# A minibinder against an Asp23/Gls24 family protein

The target is an Asp23/Gls24 family envelope stress response protein from Eubacteriales, or possibly one domain of it: MIKMENNNGEILISNEVLANIVGHAANECFGVAGMAHKSTADGIVALLKKDGYDKGVKVGATDDKLNIELHIVVTYGTPLQALCDSIIEKVKYQVEEMTGFEVGEITIYVDRMDV

The starting binder has 94 residues: SSNFFNRPEGALPSIKIKRDPADGTYYIEFEFKVPGADEEDVEEIVDELRADPDLSHVDISSEVDGDTATIRLERVRSKNIDKVVDIVVEMLRQ

This is the structural model for those sequences.
Amino acid sequence: MIKMENNNGEILISNEVLANIVGHAANECFGVAGMAHKSTADGIVALLKKDGYDKGVKVGATDDKLNIELHIVVTYGTPLQALCDSIIEKVKYQVEEMTGFEVGEITIYVDRMDV
Amino acid sequence: SSNFFNRPEGALPSIKIKRDPADGTYYIEFEFKVPGADEEDVEEIVDELRADPDLSHVDISSEVDGDTATIRLERVRSKNIDKVVDIVVEMLRQ
Repeated sequence: MIKMENNNGEILISNEVLANIVGHAANECFGVAGMAHKSTADGIVALLKKDGYDKGVKVGATDDKLNIELHIVVTYGTPLQALCDSIIEKVKYQVEEMTGFEVGEITIYVDRMDV
Repeated sequence: SSNFFNRPEGALPSIKIKRDPADGTYYIEFEFKVPGADEEDVEEIVDELRADPDLSHVDISSEVDGDTATIRLERVRSKNIDKVVDIVVEMLRQ
């Protein structure tokens, strides 16, 4: 649960809801082949199915801002400057619009590049 | 090139990218397997990055821990992200 204040007082939102918002927003960006999960046992990176996107995302709160970590697989050759700008803008916009929470840091892990 | 990548699945670097909201520059971290722990190959990549005039103000460090190599770049300007990635990936393919 993330507890933060907005214009109407304190709000509680589950980490899973936030993670799904972020995961779907990131997966809509051009060049993102999918959300990723990296196994700690063998290091294999698997693409997450649509109903598991939250597992590629971690959300926390620091200083009244949401900090977001997201794990993706990208298509090799995608301009990463444009990809990073697109993800950050879209994720920040959708999270702030849907929740009223301010987004702080967004960390992008490119766990795998697909040909 | 084959020095850095022994197997197709584990051969490609993973990349951590974080934008500093204060100045818009990026922290970029590459992590990849270096079987046989060839520190000279990692330093060659770092030297190539440091030699680029557009990256002269970027703080670059590296480490090798077991079979894992890490290269960290701080204060990378947005316009140079793809250059950094291209240098590292191309060096790893040699």

The site combines a target strand, running through Thr107, Ile108, Tyr109 and Val110, with a helix bearing Leu80, Gln81, Cys84, Asp85 and Ile88. The binder's first strand pairs with the target strand through the backbones of binder Ile15 and Ile17. Tyr26, on the binder's second strand, lies against the target helix, while Ile81, Asp82 and Val85, on its second helix, gather around target Leu80.

All structures and binding effects here are computed estimates that await experimental confirmation. Each round makes changes to the current lead, initially the starting binder.

## The paired strand and the helix face

Round 1 changes isoleucine 15 to threonine and lysine 18 to glutamate. Ile15 rests on target Met113, and Lys18 grazes target Glu105, Ile106 and Thr107. The variant is predicted to engage the target less strongly than the current lead does. Thr15 keeps the backbone hydrogen bond to target Val110 but loses Met113, while Glu18 hydrogen bonds to Thr107 and sits near the negative Glu105. Lost packing, charge repulsion or both could be responsible.

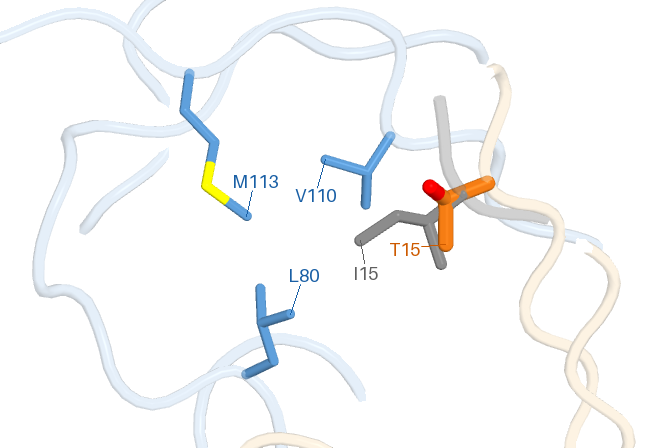
Isoleucine 15 (gray) to threonine (orange), with target Leu80, Val110 and Met113 in blue. In every panel, a dashed line is a polar contact in that particular model; the description keeps to bonds found in a majority of the models.

Round 2 changes tyrosine 26 to valine and lysine 79 to asparagine. Tyr26 lies against target Cys84 and Ile88 and hydrogen bonds to Asp85; Lys79, on the second helix, brushes target Gln81. What the variant does to predicted binding is essentially nothing. Val26 makes no lasting contact, but binder Ile81 now meets Gln81, which may offset the loss.

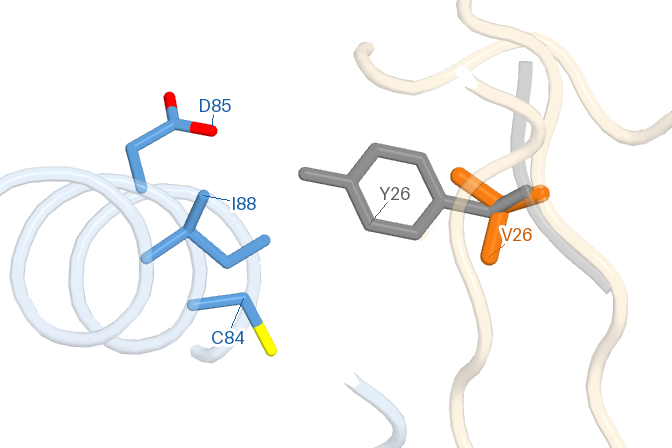
Tyrosine 26 to valine, with target Cys84, Asp85 and Ile88.

Round 3 changes glutamate 9 to asparagine, isoleucine 17 to tyrosine, arginine 19 to isoleucine and lysine 79 to alanine. Ile17 contacts target Cys84 and Arg19 target Ile88; Lys79 is marginal, and Glu9, in a loop, has no stable partner. Taken together, the changes appear to disfavor modelled binding heavily. The variant cannot be reliably placed on the target, though one possible cause is a tyrosine hydroxyl forced into nonpolar surroundings.

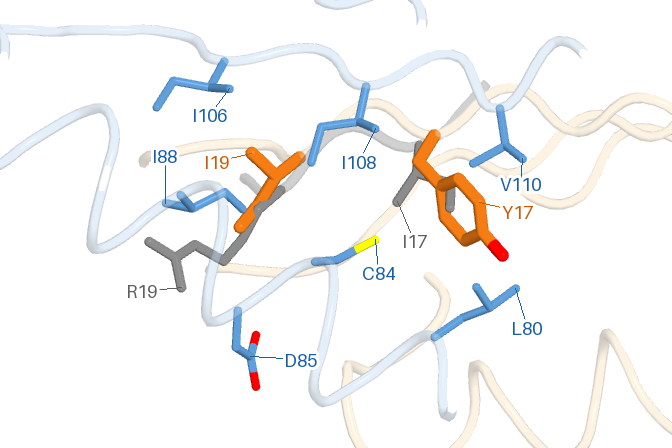
Isoleucine 17 to tyrosine and arginine 19 to isoleucine, with target Cys84, Ile88 and Ile108.

Round 4 changes serine 14 to glutamine, arginine 19 to lysine, glutamate 44 to alanine and serine 78 to methionine. Ser14 skims target Lys38 and Val110, Ser78 skims target Gln81 and Asp85, Arg19 meets target Ile88, and Glu44 is off the interface. What the set does, in the prediction, is reduce binding. The binder shifts, with Gln14 reaching target Tyr109 and Asp111, Lys19 keeping Ile88, and Met78 lying against Gln81 and Asp85. These contacts do not explain the decline.

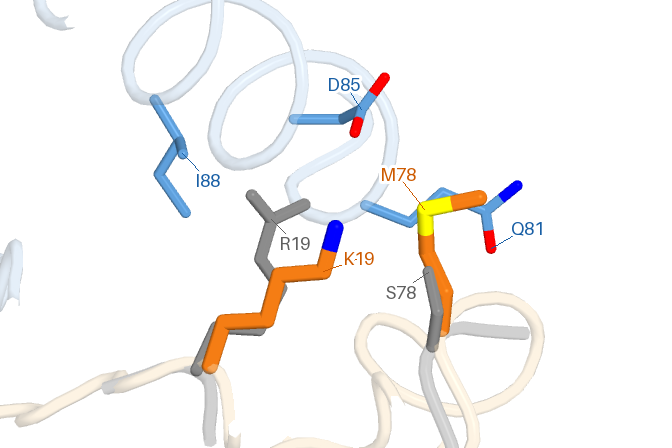
Arginine 19 to lysine and serine 78 to methionine, with target Gln81, Asp85 and Ile88.

## Along the target helix

Round 5 changes proline 13 to alanine, tyrosine 26 to methionine, glutamate 31 to arginine and aspartate 82 to lysine. Asp82 sits against target Pro79 and Leu80 and hydrogen bonds to the backbone of Leu80 and Gln81. Binder Tyr26 covers the helix face, Pro13 grazes target Val110, and Glu31 has no regular contact. Against the current lead, the variant loses heavily on predicted affinity, and no dependable complex emerges. Aspartate suits the exposed backbone NH groups at the start of a helix, so lysine plausibly removes a helix cap.

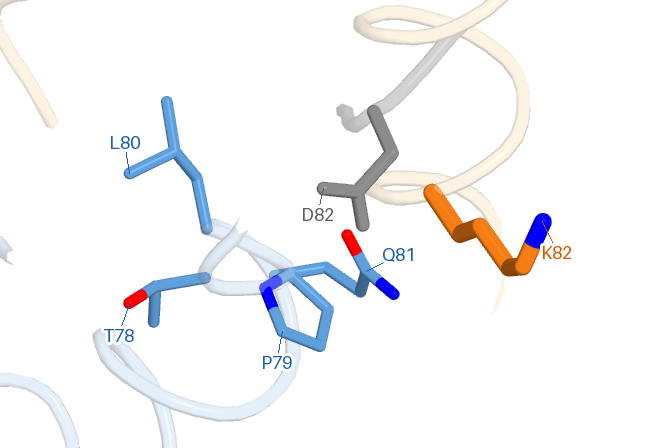
Aspartate 82 to lysine, with target Thr78, Pro79, Leu80 and Gln81.

Round 6 examines glutamate 9 to leucine, arginine 19 to methionine, tyrosine 26 to leucine and serine 78 to glycine. Of these, Arg19 and Tyr26 make the firm contacts, sharing target Ile88. Computed binding is greatly diminished. Met19 only skims target Ile88 and Ile106, and Leu26 loses the helix. Weakening both positions may cost more than losing the tyrosine alone, and glycine may loosen the binder's own helix.

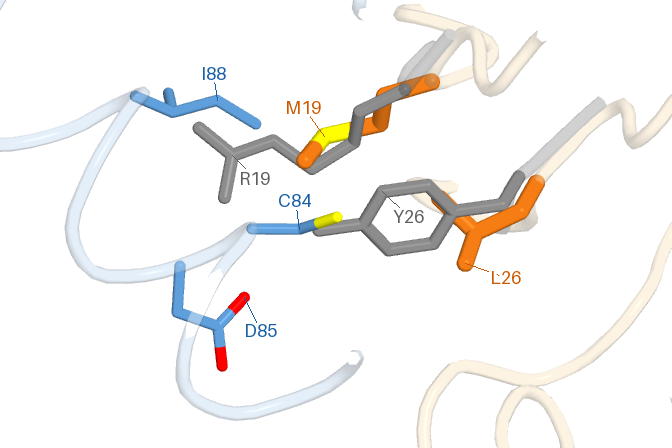
Arginine 19 to methionine and tyrosine 26 to leucine, with target Cys84, Asp85 and Ile88.

Round 7 changes isoleucine 15 to valine, isoleucine 17 to glutamine, lysine 18 to asparagine and valine 85 to isoleucine. Binder Ile15, Ile17 and Val85 touch target Met113, Cys84 and Leu80 respectively, while Lys18 brushes the target strand. The variant is expected to engage the target far less strongly than the current lead does. Its placement is uncertain, but polar glutamine at the hydrophobic Cys84 contact is a reasonable suspect.

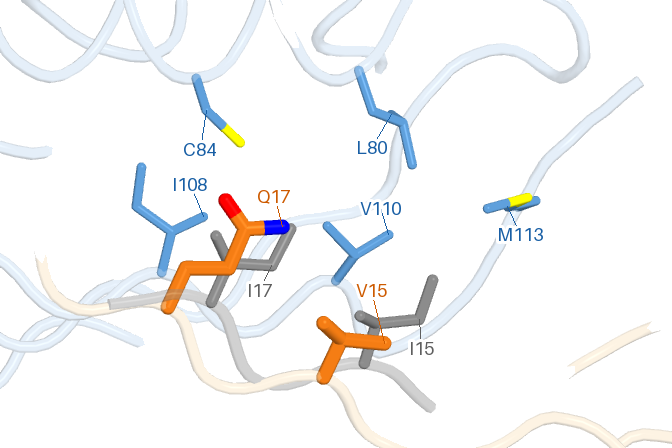
Isoleucine 17 to glutamine and isoleucine 15 to valine, with target Cys84, Val110 and Met113.

Round 8 changes arginine 19 to lysine and lysine 79 to serine. The former leans on target Ile88, and the latter just reaches target Gln81. The effect on predicted binding is essentially nil. The binder shifts, Lys19 retains Ile88, and binder Ser78 settles against Gln81. Lysine's aliphatic stem can apparently stand in for arginine's.

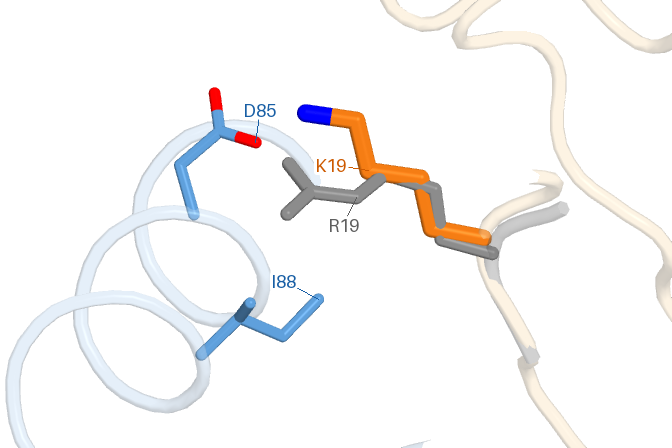
Arginine 19 to lysine, with target Asp85 and Ile88.

Round 9 changes glutamate 9 to leucine, arginine 19 to alanine, isoleucine 81 to alanine and aspartate 82 to threonine. Glu9 has no stable partner, Arg19 meets target Ile88, and Ile81 and Asp82 hold target Leu80. As a group, the changes appear to disfavor computed binding strongly. No trustworthy arrangement results; the shorter side chains probably give up packing along the target helix as well as its cap.

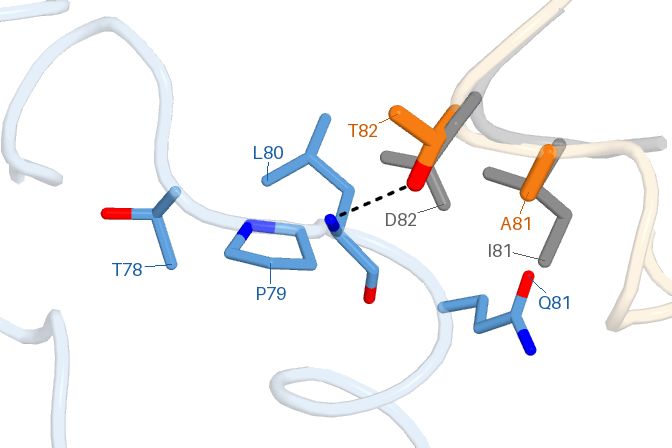
Aspartate 82 to threonine and isoleucine 81 to alanine, with target Pro79, Leu80 and Gln81.

## The first strand and the loop before it

Round 10 changes leucine 12 to isoleucine and isoleucine 15 to tryptophan. Both original residues rest on target Met113. What the pair does, basically, is leave predicted binding as it was. Both positions lose Met113, but in a shifted complex Trp15 covers target Leu80 and Val110 and keeps its backbone bond. One hydrophobic contact seems to be traded for another.

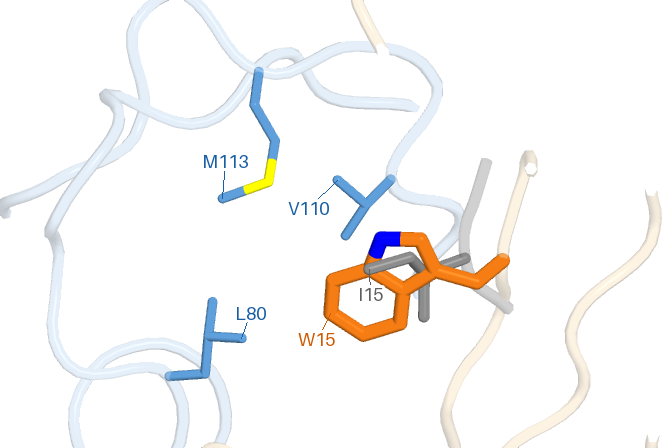
Isoleucine 15 to tryptophan, with target Leu80, Val110 and Met113.

Round 11 changes leucine 12 to threonine and lysine 16 to arginine. Leu12 touches target Met113, and Lys16 lies across target Thr107 and Tyr109. Against the current lead, still the starting binder, the variant loses on modelled affinity. The binder moves, Arg16 keeps the same partners, Thr12 lets go of Met113, and binder Phe5 finds target Arg112. The loss at position 12 may be poorly compensated here, but the contacts do not settle the cause.

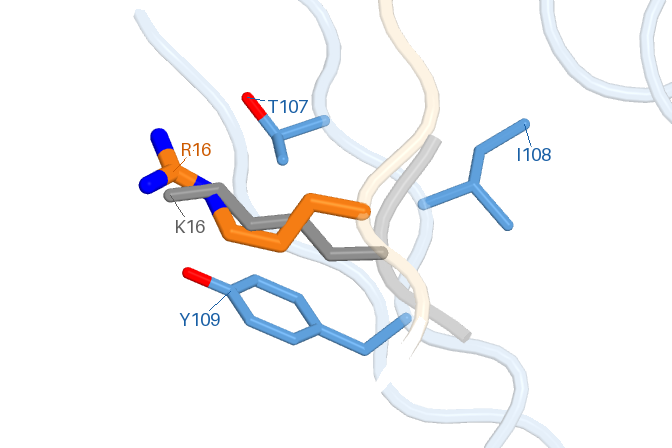
Lysine 16 to arginine, with target Thr107, Ile108 and Tyr109.

Round 12 examines leucine 12 to glycine and isoleucine 17 to phenylalanine, whose original side chains contact target Met113 and Cys84 respectively. Predicted binding is enhanced, and the variant becomes the current lead. Gly12 has no lasting contact. With the binder repositioned, Phe17 spans target Cys84 and Val110 while keeping the backbone bond to Ile108. The larger ring probably fills the space between helix and strand better, although a more flexible loop may contribute.

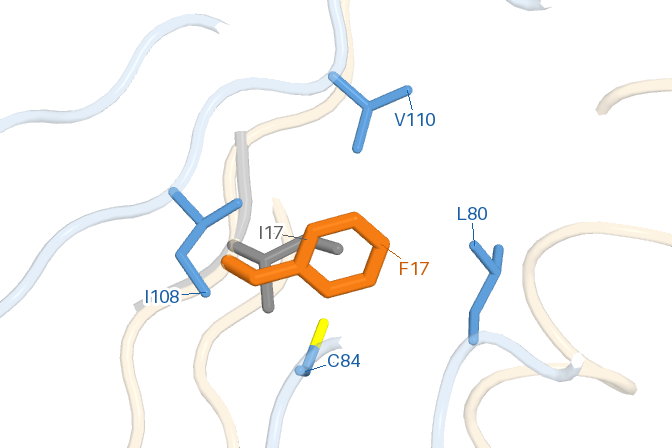
Isoleucine 17 to phenylalanine, with target Leu80, Cys84, Ile108 and Val110.

Round 13 changes phenylalanine 17 to isoleucine, valine 34 to phenylalanine, lysine 79 to glutamate and lysine 83 to arginine. Only Phe17, on target Cys84 and Val110, makes substantial contact. The variant is computed to engage the target less strongly than the current lead does. Ile17 keeps Cys84 but not Val110, which supports a role for the ring without isolating it.

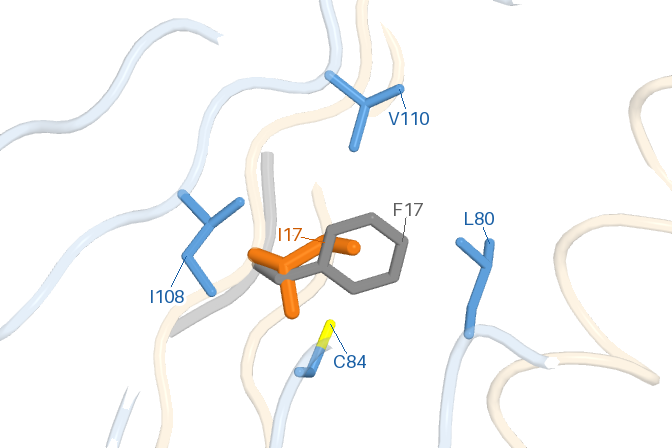
Phenylalanine 17 to isoleucine, with target Leu80, Cys84, Ile108 and Val110.

## The helix cap and the aromatic contacts

Round 14 changes serine 78 to asparagine and aspartate 82 to methionine. Ser78 now rests against target Gln81, and Asp82 caps the target helix. What the variant does to expected binding is reduce it sharply. Asn78 gains hydrogen bonds to target Gln81 and Asp85, while Met82 still touches target Pro79 and Leu80 but loses the backbone bonds. Packing alone seems unable to replace the cap.

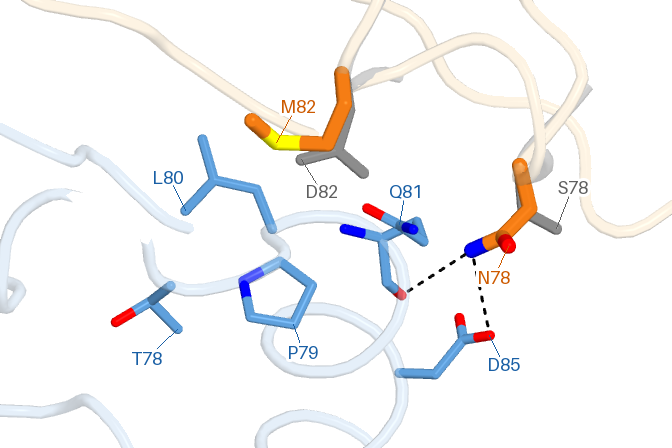
Aspartate 82 to methionine and serine 78 to asparagine, with target Pro79, Leu80, Gln81 and Asp85.

Round 15 changes lysine 18 to arginine and tyrosine 26 to arginine. Lys18 lightly touches the target strand, while Tyr26 contacts target Cys84 and Ile88 and bonds to the side chain and backbone of Asp85. Together, the changes appear to disfavor predicted binding severely. No reliable structure is available to explain this. Since valine is tolerated at position 26 in round 2, the trouble may be a long, charged newcomer more than the missing ring.

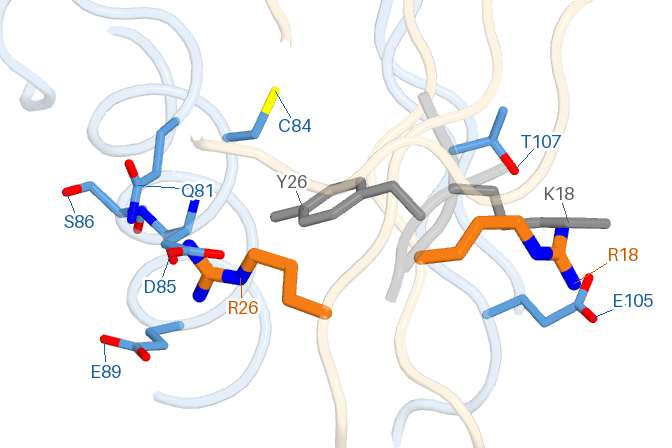
Tyrosine 26 to arginine and lysine 18 to arginine, overlaid on the earlier design's pose, with target Cys84, Asp85, Glu89 and Glu105.

Round 16 changes phenylalanine 5 to asparagine, serine 14 to tyrosine, phenylalanine 17 to proline and tyrosine 26 to phenylalanine. In the current lead Phe5 touches target Met113, while Ser14, Phe17 and Tyr26 hydrogen bond to target Asp111, Ile108 and Asp85 respectively. What the set does is greatly reduce modelled binding, leaving the binder's position unresolved. Proline lacks the backbone NH used in strand pairing and is a likely cause, though Phe26 also lacks the hydroxyl that suits Asp85.

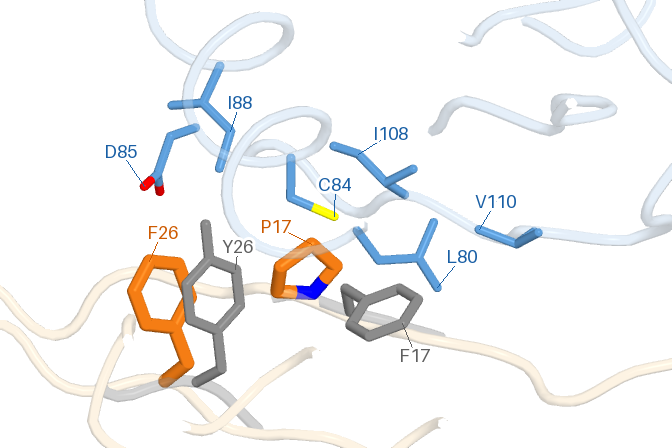
Phenylalanine 17 to proline and tyrosine 26 to phenylalanine, with target Cys84, Asp85, Ile108 and Val110.

## The two faces of the target strand

Round 17 changes phenylalanine 5 to leucine, serine 14 to glutamine, proline 35 to arginine and lysine 79 to arginine. Phe5 meets target Met113, Ser14 bonds to target Asp111, Lys79 grazes target Gln81, and Pro35 is off the interface. The variant wins on predicted affinity and becomes the current lead. Gln14 keeps the Asp111 bond and also lies against target Tyr109; Leu5 and Arg35 make no lasting contact, and Arg79 stays marginal. Glutamine's longer reach is the most visible explanation, but it also appears in the weaker round 4 variant, so its benefit is unproven.

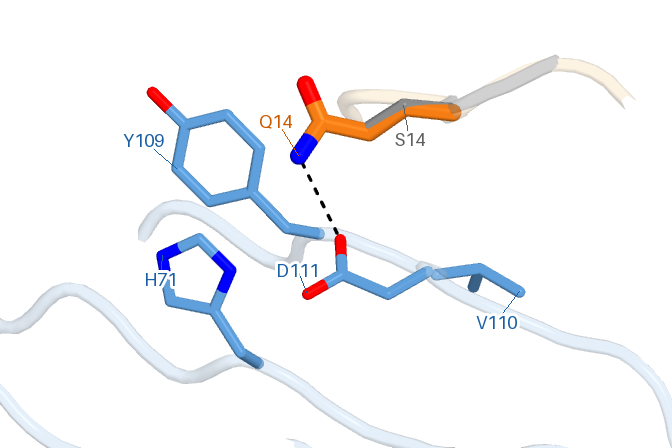
Serine 14 to glutamine, with target His71, Tyr109, Val110 and Asp111.

Round 18 examines phenylalanine 4 to valine, lysine 16 to tryptophan, phenylalanine 17 to tyrosine and tyrosine 26 to leucine. Phe4 has no regular partner, Lys16 crosses target Thr107 and Tyr109, and Phe17 and Tyr26 share target Cys84. Computed binding is greatly diminished, and the complex is too uncertain to interpret. As in round 3, a hydroxyl at position 17 may fit poorly, but leucine at 26 also accompanies an earlier large loss.

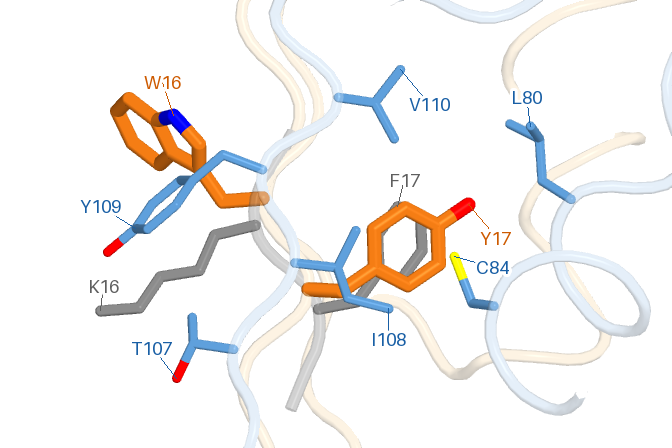
Phenylalanine 17 to tyrosine and lysine 16 to tryptophan, with target Cys84, Thr107, Tyr109 and Val110.

## The whole interface

The best design, from round 17, is predicted to bind far better than the starting binder. It carries Gly12 and Phe17 from round 12, plus Leu5, Gln14, Arg35 and Arg79: SSNFLNRPEGAGPQIKFKRDPADGTYYIEFEFKVRGADEEDVEEIVDELRADPDLSHVDISSEVDGDTATIRLERVRSRNIDKVVDIVVEMLRQ

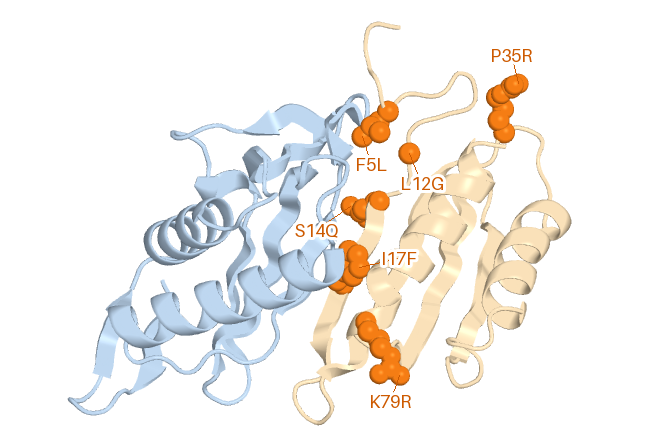
The final complex, with the target pale blue, the binder pale orange and side chains that differ from the start as orange spheres.

Along the target strand, the predictions favor backbone pairing from binder positions 15 and 17 to target Val110 and Ile108. Position 17 does best with phenylalanine, a nonpolar ring bridging target Cys84 and Val110, and position 15 accepts isoleucine or tryptophan. Long polar side chains suit the strand's other face: Gln14 on target Tyr109 and Asp111, Lys16 on target Thr107 and Tyr109, and Lys18 in a salt bridge with target Glu105.

At the target helix, they favor binder Asp82 as a cap, with hydrophobic Ile81 and Val85 around target Leu80. Position 19 suits a long, positive side chain: in the final model Arg19 rests on target Ile88 and forms salt bridges with Asp85 and Glu89. Binder Tyr26 supplies both packing and a hydrogen bond, although one valine variant holds level.

The predictions argue against replacing binder Asp82, against polar residues or proline at 17, against nonpolar residues at 19, and against arginine at 26 or a negative charge at 18. Each of these warnings is inferred from changes made in combination.